# Nanobody edits against a Bacteroidota adenylate kinase

This site on a Bacteroidota adenylate kinase mixes hydrophobic side chains with charges of both signs. A binder has to cover the nonpolar surface without stranding a charged group away from water or a partner. Nothing here is measured: the structures and all effects on binding are computed predictions.

Target: MKTFNNIIFIGGIHGVGKSSVCYNICSKLNIHHLSASELIKWDELNEDPKNKKVVDIPDTQKRLIIGLQQAVKDNKHYLLDGHYCLLNNGSEVTHVPLETFKQINPKLLILILGDISEIKDKLEVRDHKRYDVGLLKSLQNEELTYAKHLSKSLGIDLLIGNKDEYSVIMNSLPKFLGEND

Starting nanobody: QVQLQESGGGLVQAGGSLKLSCTASGLTIRNYNMGWFRQIARKKREFVASIISLADYTNYLDSVKGRFIISRDDAKNTLYLQMNSLKPEDTAVYYCAATSVYLLSNPSEVFDYWGQGTQVTVSS

Predicted complex (target, then binder):
Amino acid sequence: MKTFNNIIFIGGIHGVGKSSVCYNICSKLNIHHLSASELIKWDELNEDPKNKKVVDIPDTQKRLIIGLQQAVKDNKHYLLDGHYCLLNNGSEVTHVPLETFKQINPKLLILILGDISEIKDKLEVRDHKRYDVGLLKSLQNEELTYAKHLSKSLGIDLLIGNKDEYSVIMNSLPKFLGEND
Amino acid sequence: QVQLQESGGGLVQAGGSLKLSCTASGLTIRNYNMGWFRQIARKKREFVASIISLADYTNYLDSVKGRFIISRDDAKNTLYLQMNSLKPEDTAVYYCAATSVYLLSNPSEVFDYWGQGTQVTVSS
């Protein structure tokens, strides 16, 4: 069942520079930013910090879809900012399920890649903790592998860029922002 | 203005090795999907190998996998193709190419920038 028809998904690991890419896209094109993490937290307005450690992926997916149903309007286009892969409590790379992406029904997949050394430095400053280079590298490589799998499974294009070179993404997006049909 | 300049082609005996180079100007290869293609006279250009540097992701034509190695040197802005265990079937003009787009359906149709090509001839 097709739930939405006006969503473009953009992924990339934390620290990759995705926020600046999203800002520039939304400032120049008629597309509205949505954050998957903010949509999931929308139902957690009780401010319980322990609930931020969500290990129940099916519940997280339900919260995301409910949030999208409330936020998405038929006459607009949305850039949904999220991740293709997550880390579980055991530091294992876990895929966001294909069923979640089927329900989002994106018209296009975008992946922002970054230099692992820059990402590590940025995250260590932001979070005041050490990050493992090998784990960050594994997470980014799995994001690429899984995004390619999703592109094939959903029958939609995947565009790849980085914070310093995403002009092809900018030039390609207008054709996806045409009439909804 | 983007330019891709190939070098390192030549004549080699079967079983031998060559290393091709592609020096780029007007773009930074680290930010691009870089590739090697080859063309035998009167045939379609064939994908050989590609690299997405930021993800350490490489892809190879099945017939060259294990024999050819794509690599890069970011400081020299140069792409390489190490070709080992060469066969007469590898005889072709080899082209360097670049794009910032990855599409699954036909890699060769999405490459925006191309070099002039370098001849590789493998004698039996």
């Amino acid at each position: 069942m097709k739930t939405f028809n006006n969503i473009i998904f953009i992924g990339g690991i934390h620290g990759v520079g995705k926020s600046s890419v999203c800002y520039n896209i939304c400032s120049k094109l008629n597309i509205h930013h949505l954050s998957a993490s903010e949509l999931i937290k929308w139902d957690e307005l009780n401010e319980d910090p322990k609930n931020k450690k969500v290990v129940d992926i099916p519940d997280t997916q339900k919260r995301l879809i409910i949030g999208l149903q409330q936020a998405v309007k038929d006459n607009k286009h949305y850039l949904l900012d999220g991740h293709y892969c997550l880390l579980n409590n055991g530091s294992e790379v876990t895929h966001v399920p294909l069923e979640t992406f089927k329900q989002i029904n994106p018209k296009l997949l975008i992946l922002i890649l970054g230099d692992i050394s820059e990402i590590k430095d940025k995250l260590e400053v932001r979070d005041h903790k050490r990050y493992d280079v090998g784990l960050l590298k594994s997470l980014q490589n799995e994001e690429l592998t899984y995004a390619k799998h999703l592109s094939k499974s959903l029958g939609i294009d995947l565009l790849i860029g980085n914070k310093d070179e995403y002009s092809v993404i900018m030039n390609s997006l207008p054709k996806f922002l045409g009439e909804n049909d | 203005q983007v330019q891709l300049q190939e070098s390192g082609g030549g004549l080699v005996q079967a079983g031998g090795s060559l290393k091709l180079s592609c020096t780029a100007s007007g773009l930074t290869i680290r930010n691009y999907n870089m590739g090697w293609f080859r063309q035998i006279a009167r045939k379609k250009r064939e994908f050989v190998a590609s690299i997405i540097s930021l993800a350490d992701y490489t892809n190879y034509l099945d017939s060259v996998k294990g024999r050819f190695i794509i690599s890069r040197d970011d400081a020299k802005n140069t792409l390489y193709l190490q070709m080992n265990s060469l066969k007469p079937e590898d005889t072709a003009v080899y082209y360097c190419a670049a794009t910032s787009v990855y599409l699954l359906s036909n890699p060769s149709e999405v490459f925006d920038y191309w070099g002039q090509g370098t001849q590789v001839t493998v004698s039996s």

Numbering runs sequentially along each chain. Every round edits the parent, meaning the best design so far.

## CDR2 and CDR3 at the target helix

Round 1 makes Y57I in CDR2, and predicted affinity decreases. The parent's Tyr57 lies against target Leu144 and Lys148 and hydrogen-bonds to the lysine. Isoleucine has neither the ring nor the hydroxyl, which may explain the loss, although the variant has no reliable pose.

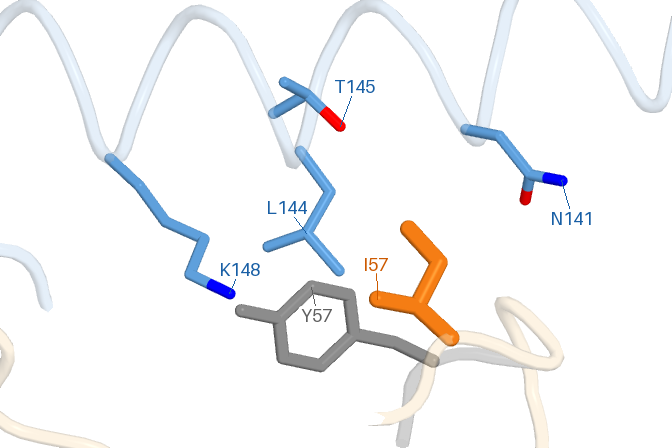
Y57I beside target Leu144 and Lys148, with the old side chain gray, the new one orange and target residues blue. These views use one predicted model apiece and draw its polar contacts as dashes; only those that persist from model to model count as bonds in the text.

In round 2, A55D lowers predicted affinity. Binder Ala55 rests on target Leu144. The variant's placement is uncertain, but a carboxylate would probably shed water there with little in return.

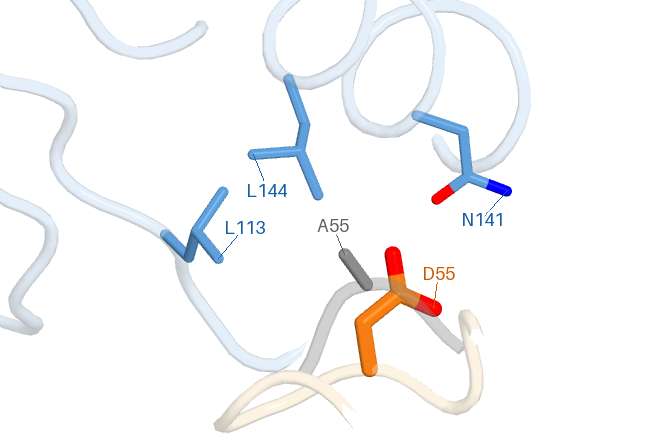
A55D laid onto the parent's pose, near target Leu113, Asn141 and Leu144.

Round 3, L104W in CDR3, leaves predicted affinity about level. Binder Leu104 touches target Ser151 and Lys152. Tryptophan's contacts cannot be assigned with confidence, and extra nonpolar bulk seems to offer nothing at this polar spot.

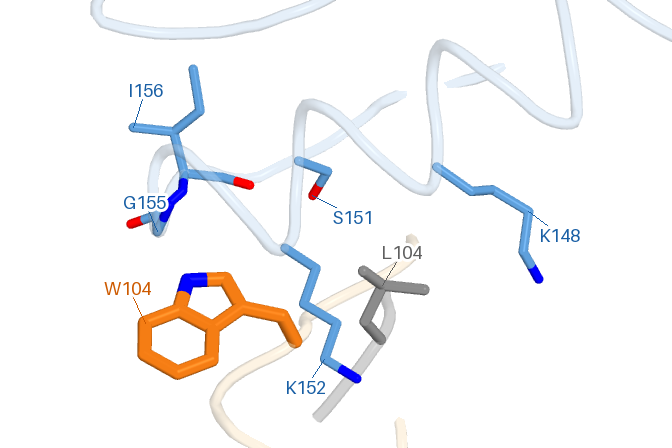
L104W near target Lys148, Ser151 and Lys152.

## CDR2 at the nonpolar patch

With L54M in round 4, predicted affinity decreases. Binder Leu54 fits against target Leu113, Gly114 and Asn162, with a backbone hydrogen bond to Gln140. The variant has no dependable pose. Methionine is hydrophobic too, so leucine's branched shape may matter.

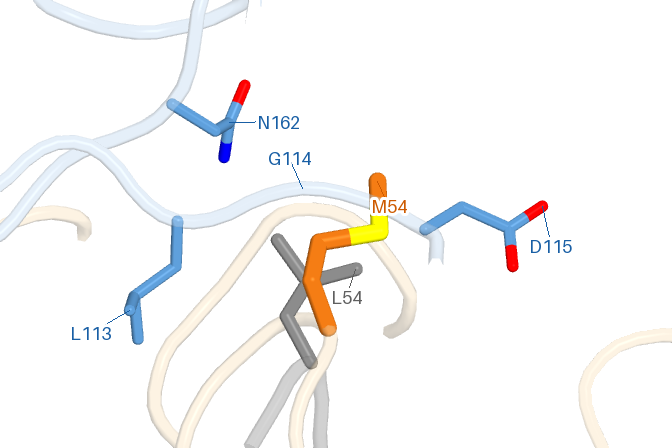
L54M beside target Leu113, Gly114 and Asn162.

Round 5 tries L54Q, and predicted affinity falls. The model cannot settle on a pose, but glutamine would plausibly put a polar amide where leucine covers target Leu113.

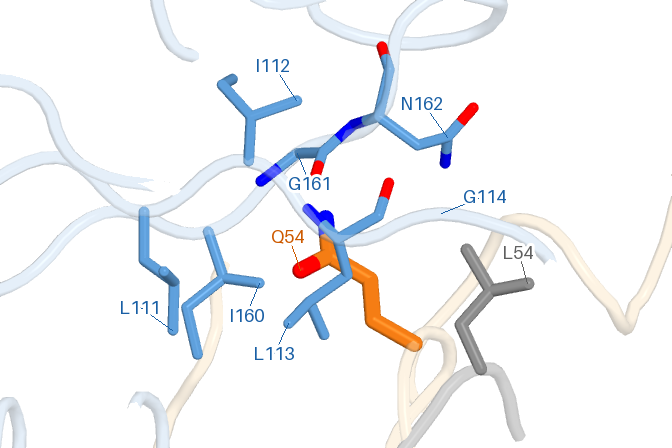
L54Q laid onto the parent's pose, near target Leu113, Gly114 and Asn162.

L54V, in round 6, also decreases predicted affinity. Valine is branched and nonpolar but shorter, and may not reach the surface that leucine covers. No trustworthy pose is available to check this.

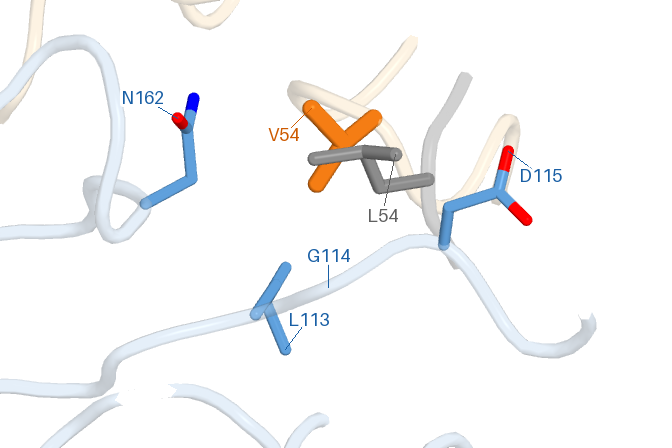
L54V beside target Leu113, Gly114 and Asn162.

Predicted affinity drops with I52E in round 7. Binder Ile52 only grazes target Leu113, Leu144 and Ile160, yet all three are hydrophobic. Glutamate's position is unresolved, though its charge is probably unwelcome among them.

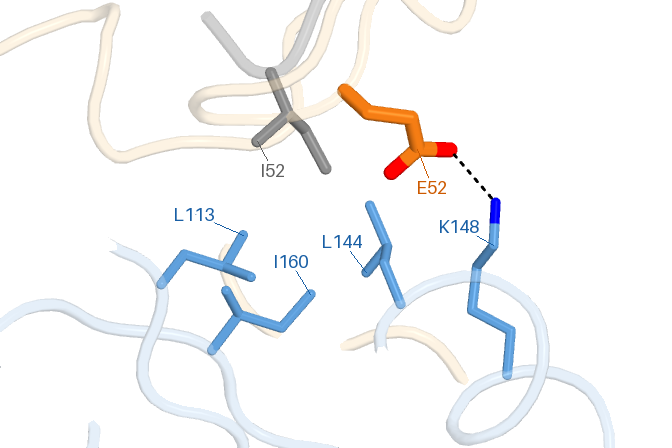
I52E near target Leu113, Leu144, Lys148 and Ile160.

Round 8 makes A55S, and predicted affinity decreases, with no clear pose. Serine adds only a hydroxyl to the methyl that meets target Leu144. Together with the aspartate result, this suggests that the spot disfavors polar groups, even small ones.

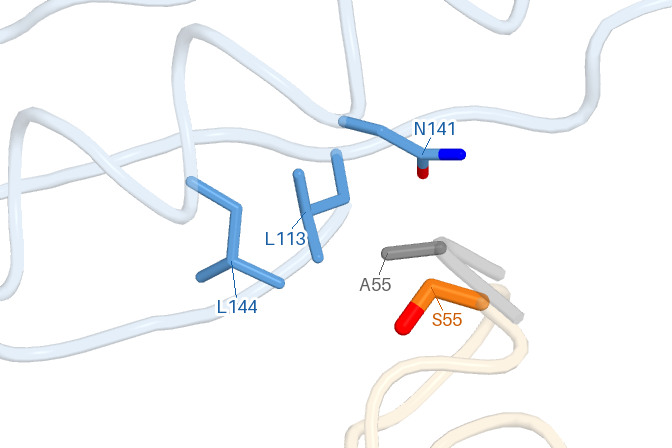
A55S near target Leu113, Asn141 and Leu144.

## CDR1 at the acidic loop

In round 9, Y32V reduces predicted affinity. The ring of binder Tyr32 leans on target Glu165. Valine is probably too short to replace it, although this variant cannot be placed reliably either.

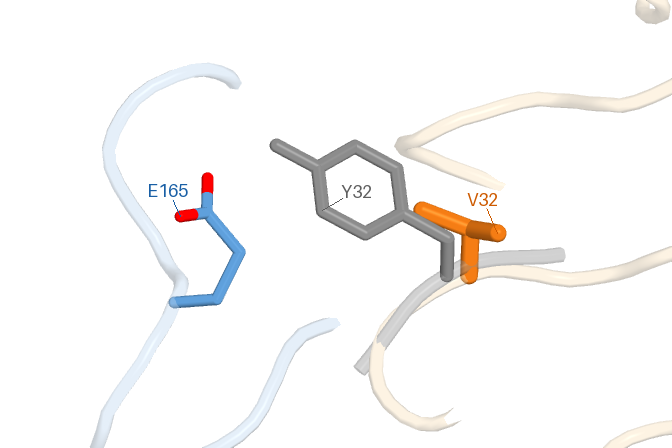
Y32V beside target Glu165.

## The target strand and the patch beside it

Round 10 makes Y102V in CDR3, and predicted affinity increases. Binder Tyr102 contacts and hydrogen-bonds to target Lys148. Val102 instead nestles against target Leu158 and Ile160 and forms a backbone-to-backbone hydrogen bond with Leu158, while binder Leu104 gains contact with target Gly155.

Valine favors an extended backbone, so it plausibly helps CDR3 pair with the target strand while covering its hydrophobic side chains. Y102V is carried forward.

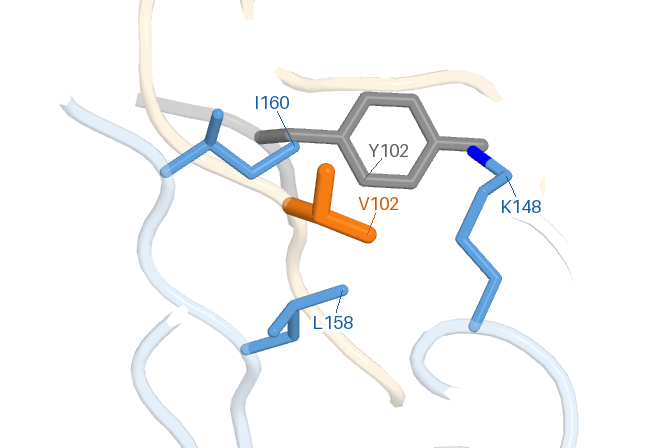
Y102V among target Lys148, Leu158 and Ile160.

With L54Y in round 11, predicted affinity decreases sharply. In this parent, Leu54 touches target Leu113, Gly114, Asp115 and Asn162 and keeps its backbone bond to Gln140. Tyrosine yields no credible pose and may be too large. All four replacements are consistent with a space closely matched to leucine.

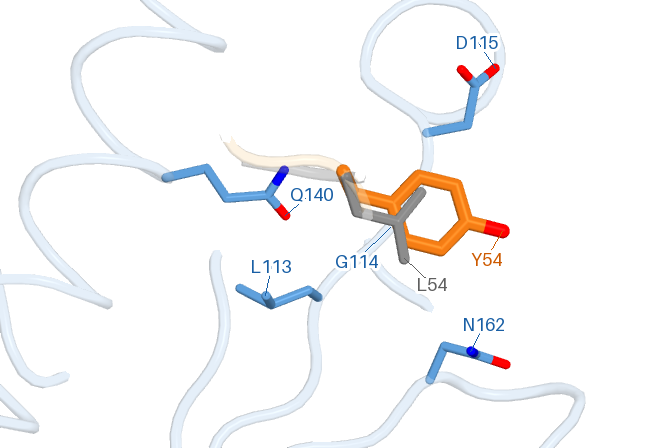
L54Y among target Leu113, Gly114, Asp115, Gln140 and Asn162.

## CDR3 along the lysines and the strand

Round 12 makes L104D, and predicted affinity increases greatly. The parent's Leu104 touches target Lys152 and Gly155, with a backbone hydrogen bond to Asp157. Asp104 trades these for salt bridges with target Lys148 and Lys152. Charge pairing probably supplies what neither leucine nor tryptophan can.

The wider interface shifts too, and may contribute. Binder Thr28 and Asn31 gain hydrogen bonds to target Glu165. Binder Leu54, Ala55 and Leu103 lose contacts with target Asn162, Asn141 and Asp157, respectively. L104D joins Y102V in the parent.

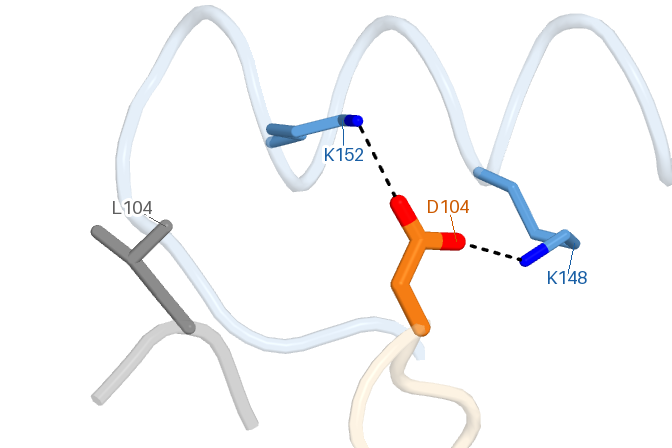
L104D beside target Lys148 and Lys152, with the old binder laid onto the new pose.

S100F, in round 13, brings a large decrease in predicted affinity. Binder Ser100 touches target Ile160 and Val168, and hydrogen-bonds to the Ile160 backbone through both its own backbone and its hydroxyl. Phe100 keeps the backbone pairing and meets target Leu159, Val168 and Ser172, but loses the hydroxyl bond.

Binder Thr28 also loses its backbone bond to target Glu165, while binder Ala55 regains one to target Asn141. The ring may be bulky enough to disturb the fit.

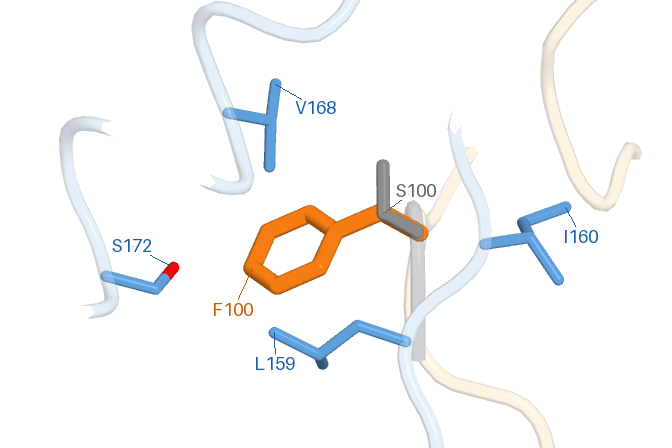
S100F among target Leu159, Ile160, Val168 and Ser172.

In round 14, P107D decreases predicted affinity steeply. Binder Pro107 has no persistent contact with the target and the variant's pose is uncertain, so contacts do not explain this. Proline may help hold CDR3 in shape.

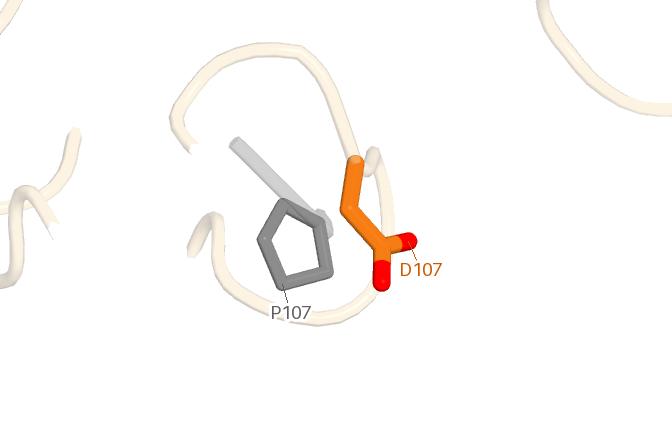
P107D, with no target residue close enough to be drawn.

Predicted affinity increases with L103S in round 15. Binder Leu103 only brushes target Lys148, and Ser103 makes no lasting contact. Binder Ala55 recovers its backbone bond to target Asn141, but it also does so with S100F, so the contacts hardly account for the gain. Removing a largely unused hydrophobic side chain may help. L103S is kept.

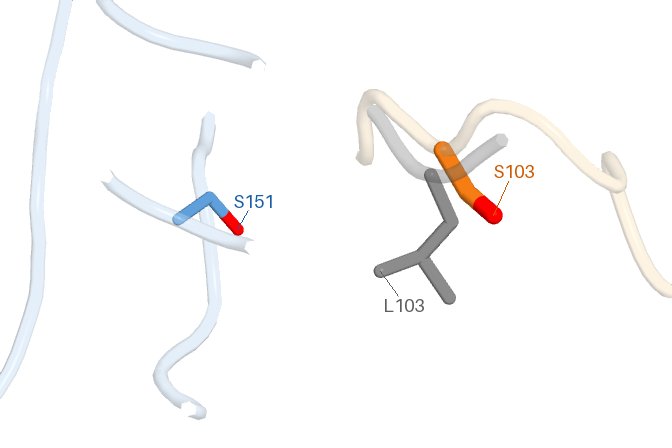
L103S near target Ser151.

Round 16 tries S100I, and predicted affinity is essentially unchanged. Ile100 gives up serine's hydroxyl bond but keeps the backbone pairing with target Ile160, and adds Leu159 and Ile169 to its contacts with Ile160 and Val168. Binder Tyr32 gains contact with target Val168, and binder Asp104 regains a salt bridge to target Lys152 that this parent lacks.

These gains may offset the missing bond, which suggests that phenylalanine's penalty comes more from size or shape. The parent keeps Ser100.

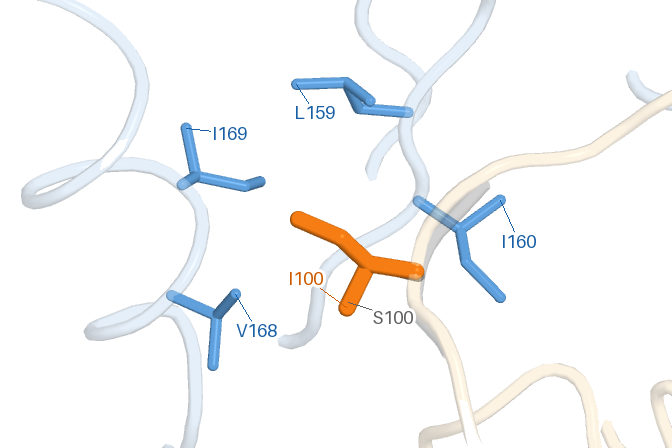
S100I among target Leu159, Ile160, Val168 and Ile169.

## The resulting interface

The best design carries Y102V, L103S and L104D. Its predicted affinity is far above that of the start, and its interface is modelled with confidence.

Final nanobody: QVQLQESGGGLVQAGGSLKLSCTASGLTIRNYNMGWFRQIARKKREFVASIISLADYTNYLDSVKGRFIISRDDAKNTLYLQMNSLKPEDTAVYYCAATSVVSDSNPSEVFDYWGQGTQVTVSS

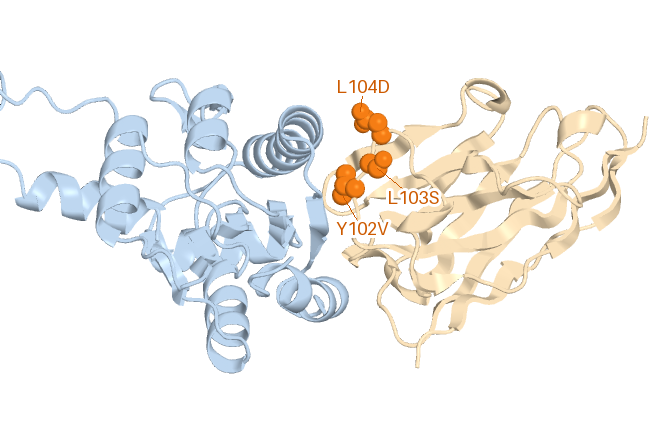
The whole final complex, with the target pale blue, the binder pale orange and the side chains that differ from the start as orange spheres.

The predictions favor a CDR3 that pairs its backbone with target Leu158 and Ile160, using a compact hydrophobic valine at binder position 102 and serine or isoleucine at 100. They favor a small polar residue at 103, aspartate at 104 to meet target Lys148, and the original proline at 107.

In CDR2, they favor nonpolar Ile52, Leu54 and Ala55 over the target patch around Leu113 and Leu144, with Tyr57 reaching target Lys148. In CDR1, binder Thr28, Asn31 and Tyr32 hydrogen-bond to target Glu165 and binder Arg30 pairs with target Asp115, though only the tyrosine is probed by an edit.

The changes to avoid, on these predictions, are polar or charged groups against the nonpolar patch, bulky rings at binder positions 54 and 100, and short aliphatic replacements for Tyr32 and Tyr57. Added negative charge is favored where it faces the target's lysines directly.